# Shaping a minibinder for valyl-tRNA synthetase

A lone tyrosine is the only aromatic residue in this binding site, which is otherwise mostly aliphatic or charged. The target is a valyl-tRNA synthetase sequence from Alphaproteobacteria, possibly a single domain, and its partner is a 90-residue minibinder.

Target sequence: MEINTVNPRDFQVIQGYGDGGFRISGQRHEGPVLVLPSRTLAWPVFDLAAATAESFSALADERPPIEVLLLGTGARMRTIAPSLRRALRDLYGVTVEVMDSGAACRTYNVLVAELRPVAAALLATGP

Starting binder: SIDEIYDRAVKKYVRKIKEKGLSKDSPNPRLYIILLYLLTNFLYEKMKENEEALEEAARMSFEEIKEELRRRVKEKYPEKLELVEKILFS

This is the structural model for those sequences.
């Protein structure tokens, strides 16, 4: 239990991943997640092929506006349609970088610690 | 601990990348993220091998790190290779 240390910045930090979920800022999350600096949301995308621009609509509410979206595609890197990448830029102003979910977790933590407006949309890895 | 070695190595090399990207050329935000991805992935692979492998990677000079990043850019992001050489090797 940490009782004497208070970080004046309050942003989400990804602490672990595996077994179908993530540990984020001291809490276990099952299934896919959308991680924002201010909060972590269940992300109703279990199959990358089913993702649409609307799947990322929570980006519109985050302040300051997200500039970079890390898309974690699960255990292995997969691609997304150029039309989805373009739609995300047009609707939410984000540059999308696609990588496996483990890499996205590690990259997110570096960027958020630099106070960059970054989000991570993460498909879960397997066991 | 192995996690502390990893964290320290990431911070050290990220600082050196930033010094190159922030001081000489207008940084390409996408390129910086790609380099972070490649760097953290390299160090994570070493950590997964064993502690000795990670310690060896953490002792690499920045020149050696730049060569590793160049190799990975050539393999995965060949269209960015010219820009990487301009920013990291100029």

Each design makes one or two swaps in the parent, the best binder so far, and is compared with it. All structures and outcomes are computed predictions, and real binding may differ.

## Design 1: R30→N and Y32→K

Q: What is the predicted verdict on R30→N with Y32→K?

A: Detrimental. In the binder's second helix, R30 forms a salt bridge with target E97, which asparagine replaces with a hydrogen bond. K32 trades tyrosine's packing and hydrogen bond with target E114 for a salt bridge, but lies near the target's similarly charged R116. Either swap could be responsible.

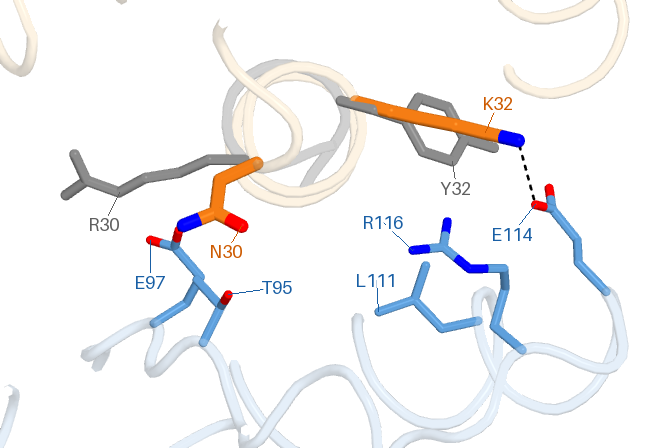
R30→N and Y32→K near target E97, E114 and R116, with old side chains gray, new ones orange and target residues blue. Here and below, any dashes link polar atoms that lie close in one sampled model; the text follows the consensus of the predictions, so the two can differ.

## Design 2: T40→V

Q: Before T40→V goes on the order sheet, is it expected to hurt binding?

A: Yes, predicted binding suffers. T40, in helix 2, only grazes target R106, T107 and V110, while valine rests against R106. The contacts do not explain the loss, though threonine's hydroxyl may better suit a charged neighbor.

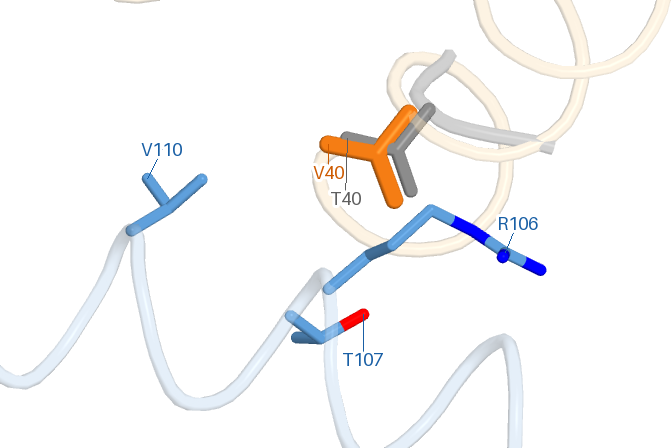
T40→V beside target R106, T107 and V110.

## Design 3: K24→F

Q: Is the target predicted to be bound less tightly after K24→F?

A: No, far more tightly. The lysine, in a binder loop, has no lasting partner. Phenylalanine settles against target E67, V68, R116 and P117, probably burying nonpolar surface that lysine leaves exposed. Binder T40 also gains packing against target R106. This design becomes the parent.

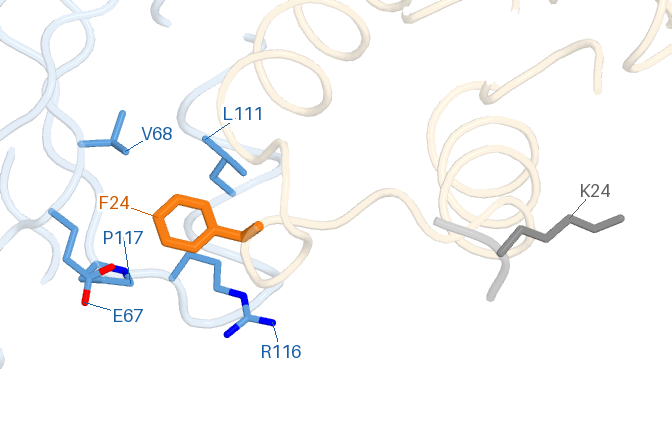
K24→F near target E67, V68, R116 and P117, with the old binder laid onto the new pose.

## Design 4: L36→V and N41→S

Q: Is the modelled effect of L36→V with N41→S on affinity positive, negative or null?

A: Positive. In helix 2, L36 lies against target V110 and L111, whereas the shorter valine meets T107 and V110. Serine gives up N41's hydrogen bond to target R106. Valine may fit more snugly, but neither swap is tested alone. Both are carried forward.

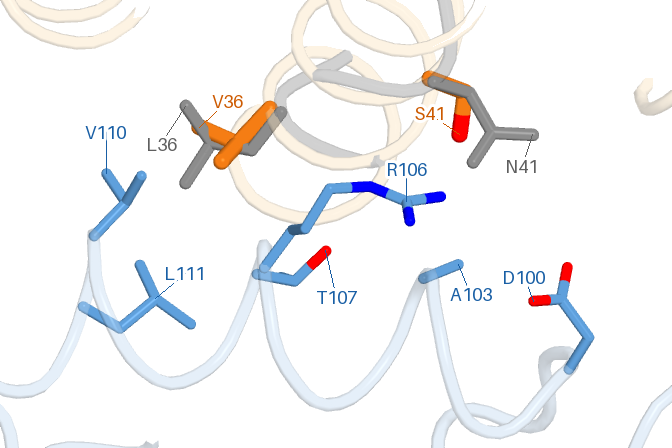
L36→V and N41→S near target R106, T107, V110 and L111.

## Design 5: K86→R

Q: What is the computed verdict on K86→R?

A: Neutral. Neither side chain makes lasting contact with the target from this spot in helix 5, and the charge is preserved. The parent keeps K86.

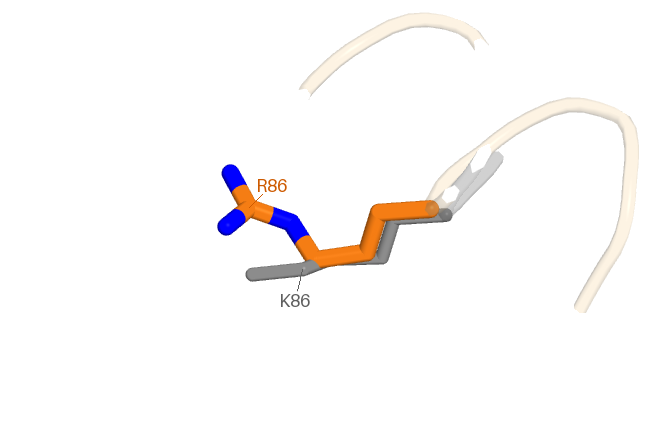
K86→R, with no target residue close enough to draw.

## Design 6: V14→S and Y44→N

Q: Before ordering V14→S with Y44→N, should we expect binding to suffer?

A: Yes, predicted binding suffers badly. In the parent, V14 of helix 1 leans on target V110, while Y44 of helix 2 hydrogen-bonds to target Y17 and lies against R106. The variant cannot be placed reliably on the target, so its contacts are unknown. Losing both supports may explain the drop.

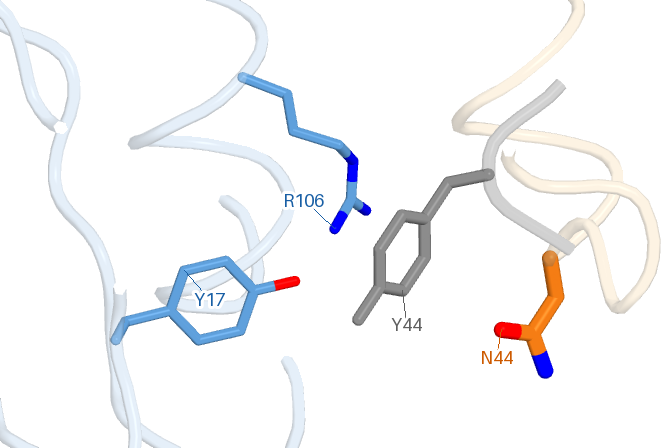
Y44→N near target Y17 and R106, with the variant laid onto the parent's pose.

## Design 7: V36→N

Q: Will the modelled hold on the target be looser after V36→N?

A: Yes, looser. Valine sits against target T107 and V110, which asparagine hardly engages. A polar amide probably suits these methyl-bearing side chains poorly. A new hydrogen bond from binder S41 to target R106 does not make up the difference.

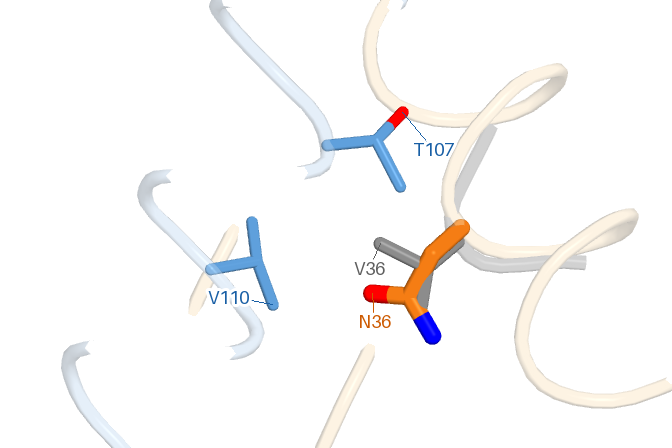
V36→N beside target T107 and V110.

## Design 8: Y32→E and V36→A

Q: Is the predicted effect of Y32→E with V36→A positive, negative or null?

A: Negative. E32 pairs with target R116 but abandons tyrosine's contacts with L111 and E114. Alanine keeps target V110 and loses T107. The binder's loop is affected too: F24 leaves target V68, and D25 loses its salt bridge to target R116. The cost cannot be assigned to one swap.

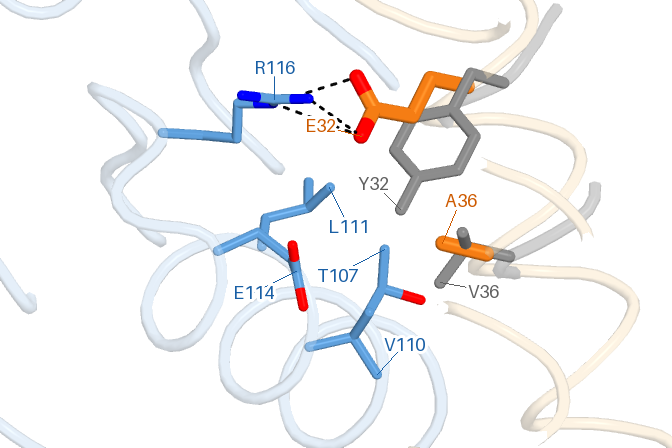
Y32→E and V36→A near target T107, V110, L111, E114 and R116.

## Design 9: F24→W and Y32→F

Q: What verdict is predicted for F24→W with Y32→F?

A: Detrimental. Tryptophan keeps F24's partners, reaches target V118 and hydrogen-bonds to target E67. F32 still meets target L111 but loses E114, having no hydroxyl to offer it. That loss may outweigh the added contacts, or tryptophan may fit less well than it appears to.

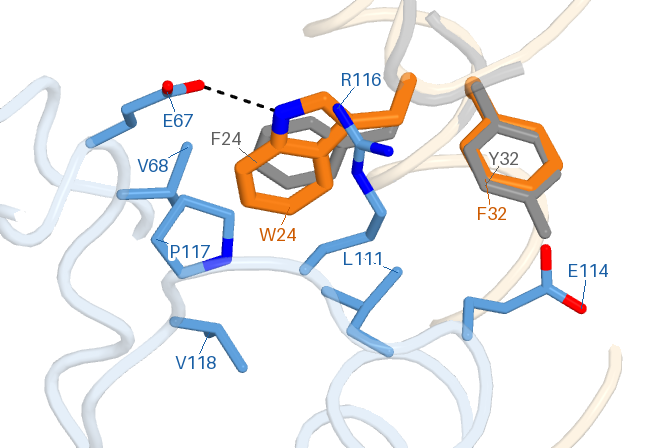
F24→W and Y32→F near target E67, L111, E114 and V118.

## Design 10: I5→K and S90→N

Q: Before I5→K and S90→N join the order sheet, are they predicted to hurt binding?

A: No, they are essentially neutral. Position 5 in helix 1 and position 90 at the binder's end have no stable target partners before or after. Neither swap is kept.

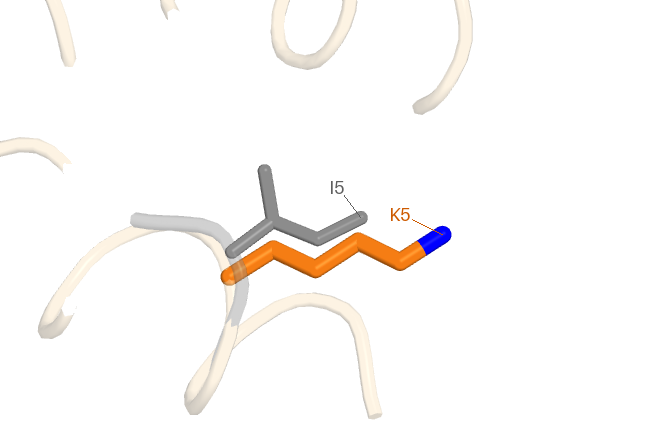
I5→K, with no target residue near enough to show.

## Design 11: Y44→Q

Q: Should we expect the target to be bound less tightly after Y44→Q?

A: Yes, less tightly. Glutamine still lies against target R106, but the hydrogen bond to target Y17 disappears. Binder S41 gains a hydrogen bond to R106 without rescuing the design. Tyrosine's rigid ring probably provides the reach to engage both target residues.

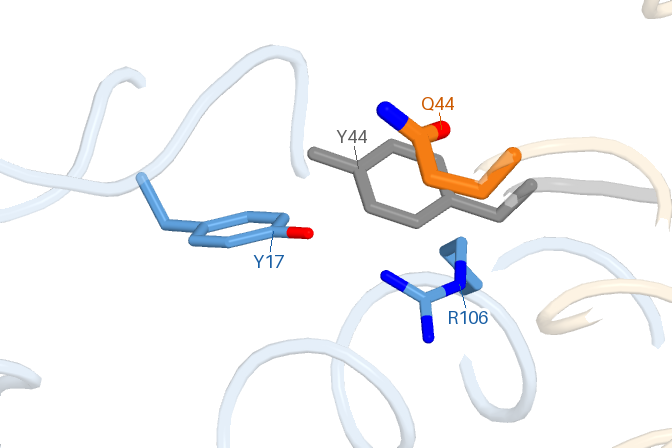
Y44→Q beside target Y17 and R106.

## Design 12: F24→H

Q: Is the computed effect of F24→H on affinity positive, negative or null?

A: Negative. F24 touches target E67, V68, L111, R116 and P117. Histidine retains only R116, adding a backbone hydrogen bond, and binder D25 loses its salt bridge to that arginine. The smaller, more polar ring seems unable to cover the hydrophobic patch.

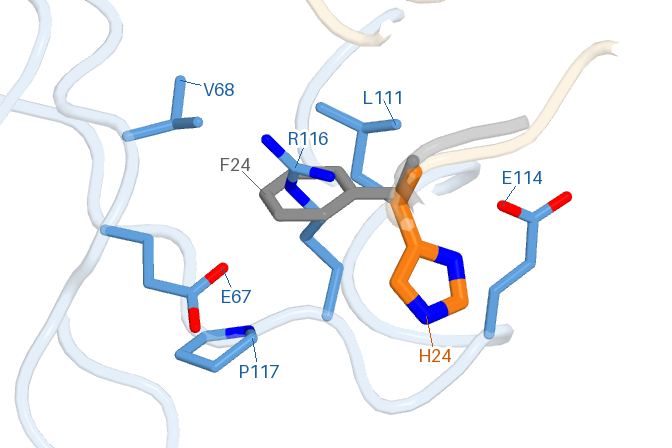
F24→H near target E67, V68, L111, R116 and P117.

## Design 13: F24→S

Q: What is the modelled verdict on F24→S?

A: Detrimental. Like histidine, serine contacts only target R116, partly through a backbone hydrogen bond. Since both lose V68, L111 and P117, nonpolar coverage is the likeliest source of phenylalanine's advantage.

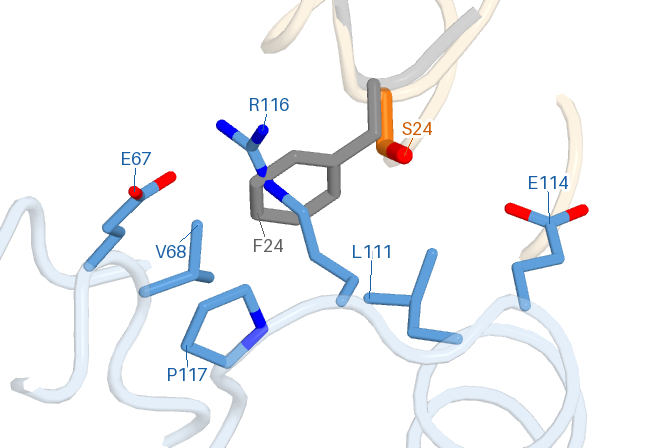
F24→S near target V68, L111, R116 and P117.

## Design 14: R30→Y

Q: Before we order R30→Y, does the prediction say it hurts binding?

A: Yes, severely. Arginine lies along target E97 and forms a salt bridge with it. Tyrosine loses both interactions, instead touching and hydrogen-bonding to target T95. Charge pairing appears to matter here, which also fits the poorer result of the design containing N30.

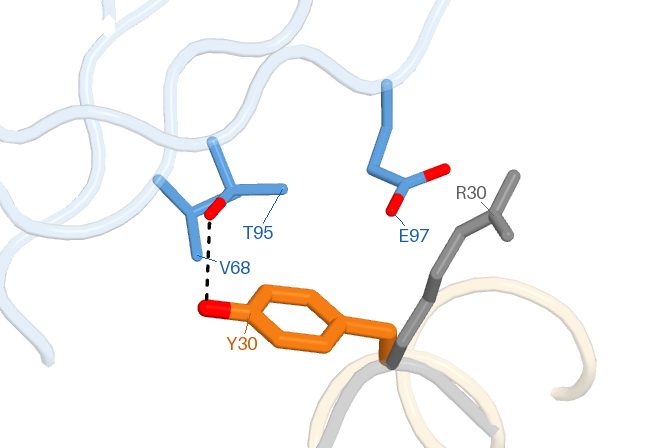
R30→Y near target V68, T95 and E97.

## Design 15: Y32→F

Q: Will predicted binding be weaker after Y32→F alone?

A: Yes, weaker. Removing the hydroxyl ends the hydrogen bond to target E114, and the ring now only brushes L111. Binder V36 also loses target T107. The hydroxyl may hold the ring in place. This swap could account for the result of design 9, leaving tryptophan's own effect unresolved.

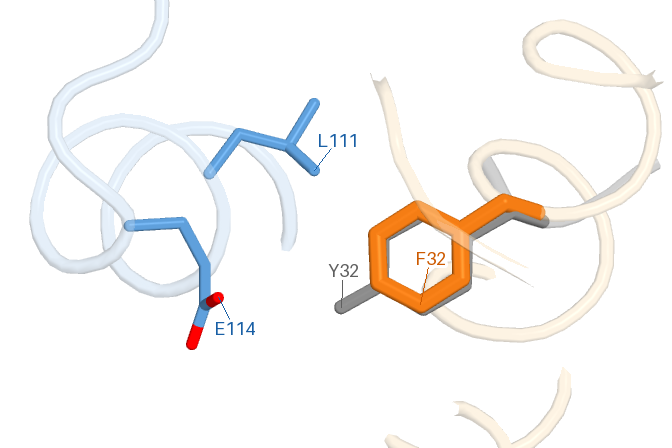
Y32→F beside target L111 and E114.

## Design 16: D25→S and T40→D

Q: Is the expected effect of D25→S with T40→D positive, negative or null?

A: Negative. Serine removes the loop's salt bridge to target R116, while D40 makes one with target R106, which threonine only skims. Binder F24 also loses target P117, and binder V36 loses target T107. The new charge pair apparently cannot offset these losses, though the swaps are not tested separately.

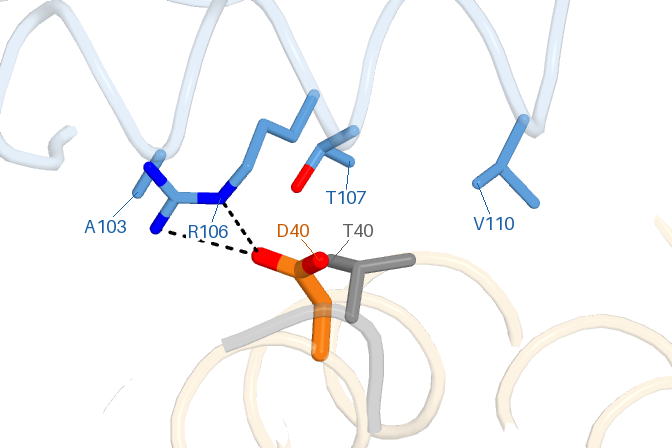
T40→D near target A103, R106, T107 and V110.

## Design 17: P29→R

Q: What is the predicted verdict on P29→R?

A: Beneficial. Proline, early in helix 2, has no regular target partner, whereas arginine reaches target E67 to form a salt bridge. The long, positive side chain likely helps by adding an interaction without giving one up. This design becomes the parent.

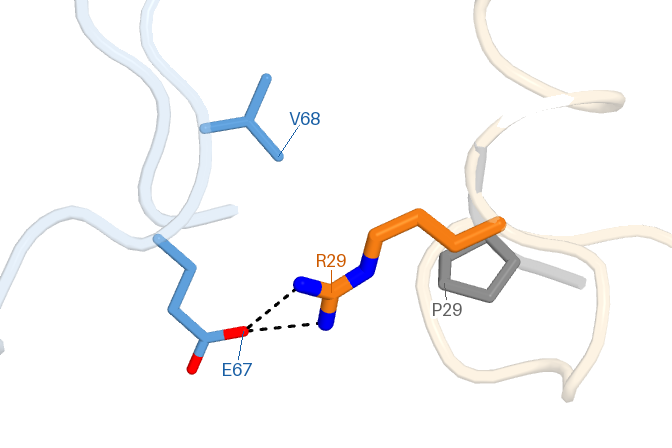
P29→R beside target E67 and V68.

## Design 18: Y32→R

Q: Before Y32→R goes on the order sheet, is binding expected to suffer?

A: Yes, greatly. Arginine replaces the hydrogen bond to target E114 with a salt bridge but loses the packing against L111. Binder R29 gains contact with target V68, which does not compensate. An opposite charge seems a poor substitute for a ring and hydroxyl working together.

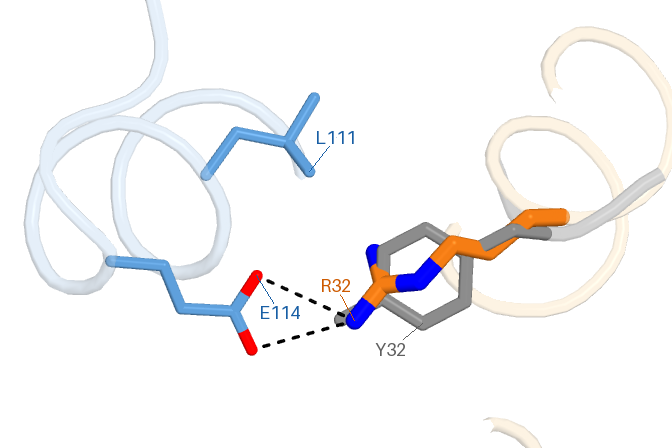
Y32→R beside target L111 and E114.

## Design 19: D7→R

Q: Is the target predicted to be held less tightly after D7→R?

A: No, about equally tightly. Neither residue engages the target from this position in helix 1, which probably explains why reversing the charge matters little. The parent keeps D7.

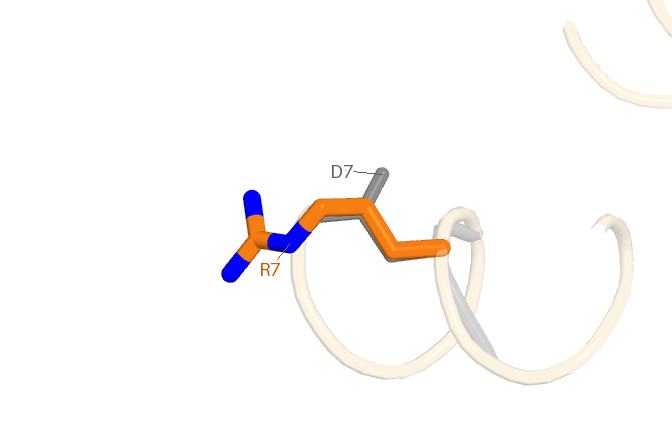
D7→R, with no target residue within drawing range.

## What this target wants from a binder

Design 17 is the best of the series. It carries K24→F, P29→R, L36→V and N41→S, ranks far above the start and has a confidently predicted interface.

Final binder: SIDEIYDRAVKKYVRKIKEKGLSFDSPNRRLYIILVYLLTSFLYEKMKENEEALEEAARMSFEEIKEELRRRVKEKYPEKLELVEKILFS

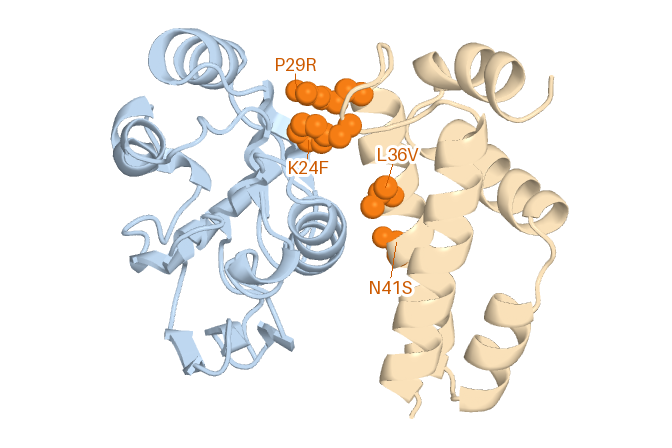
The whole final complex, with the target pale blue, the binder pale orange and side chains that differ from the start as orange spheres.

The predictions favor nonpolar packing flanked by specific polar partners. Binder position 24 prefers phenylalanine against target V68, L111, R116 and P117, and valine suits position 36 against target T107 and V110. Tyrosine is favored at 32, spanning target L111 and E114, and at 44, spanning target Y17 and R106. Arginines at 29 and 30 pair with target E67 and E97, while threonine remains the best residue tried at 40, beside target R106.

Binder K18 and D25 add salt bridges to target E114 and R116. Binder I33 covers target V68, and binder Y37 covers target M99 and A103, although none of these four positions is tested alone.

The predictions disfavor smaller polar residues at 24, an amide at 36 or 44, losing the arginine at 30, and replacing Y32, even when a salt bridge results. The swaps tried away from the interface make little difference.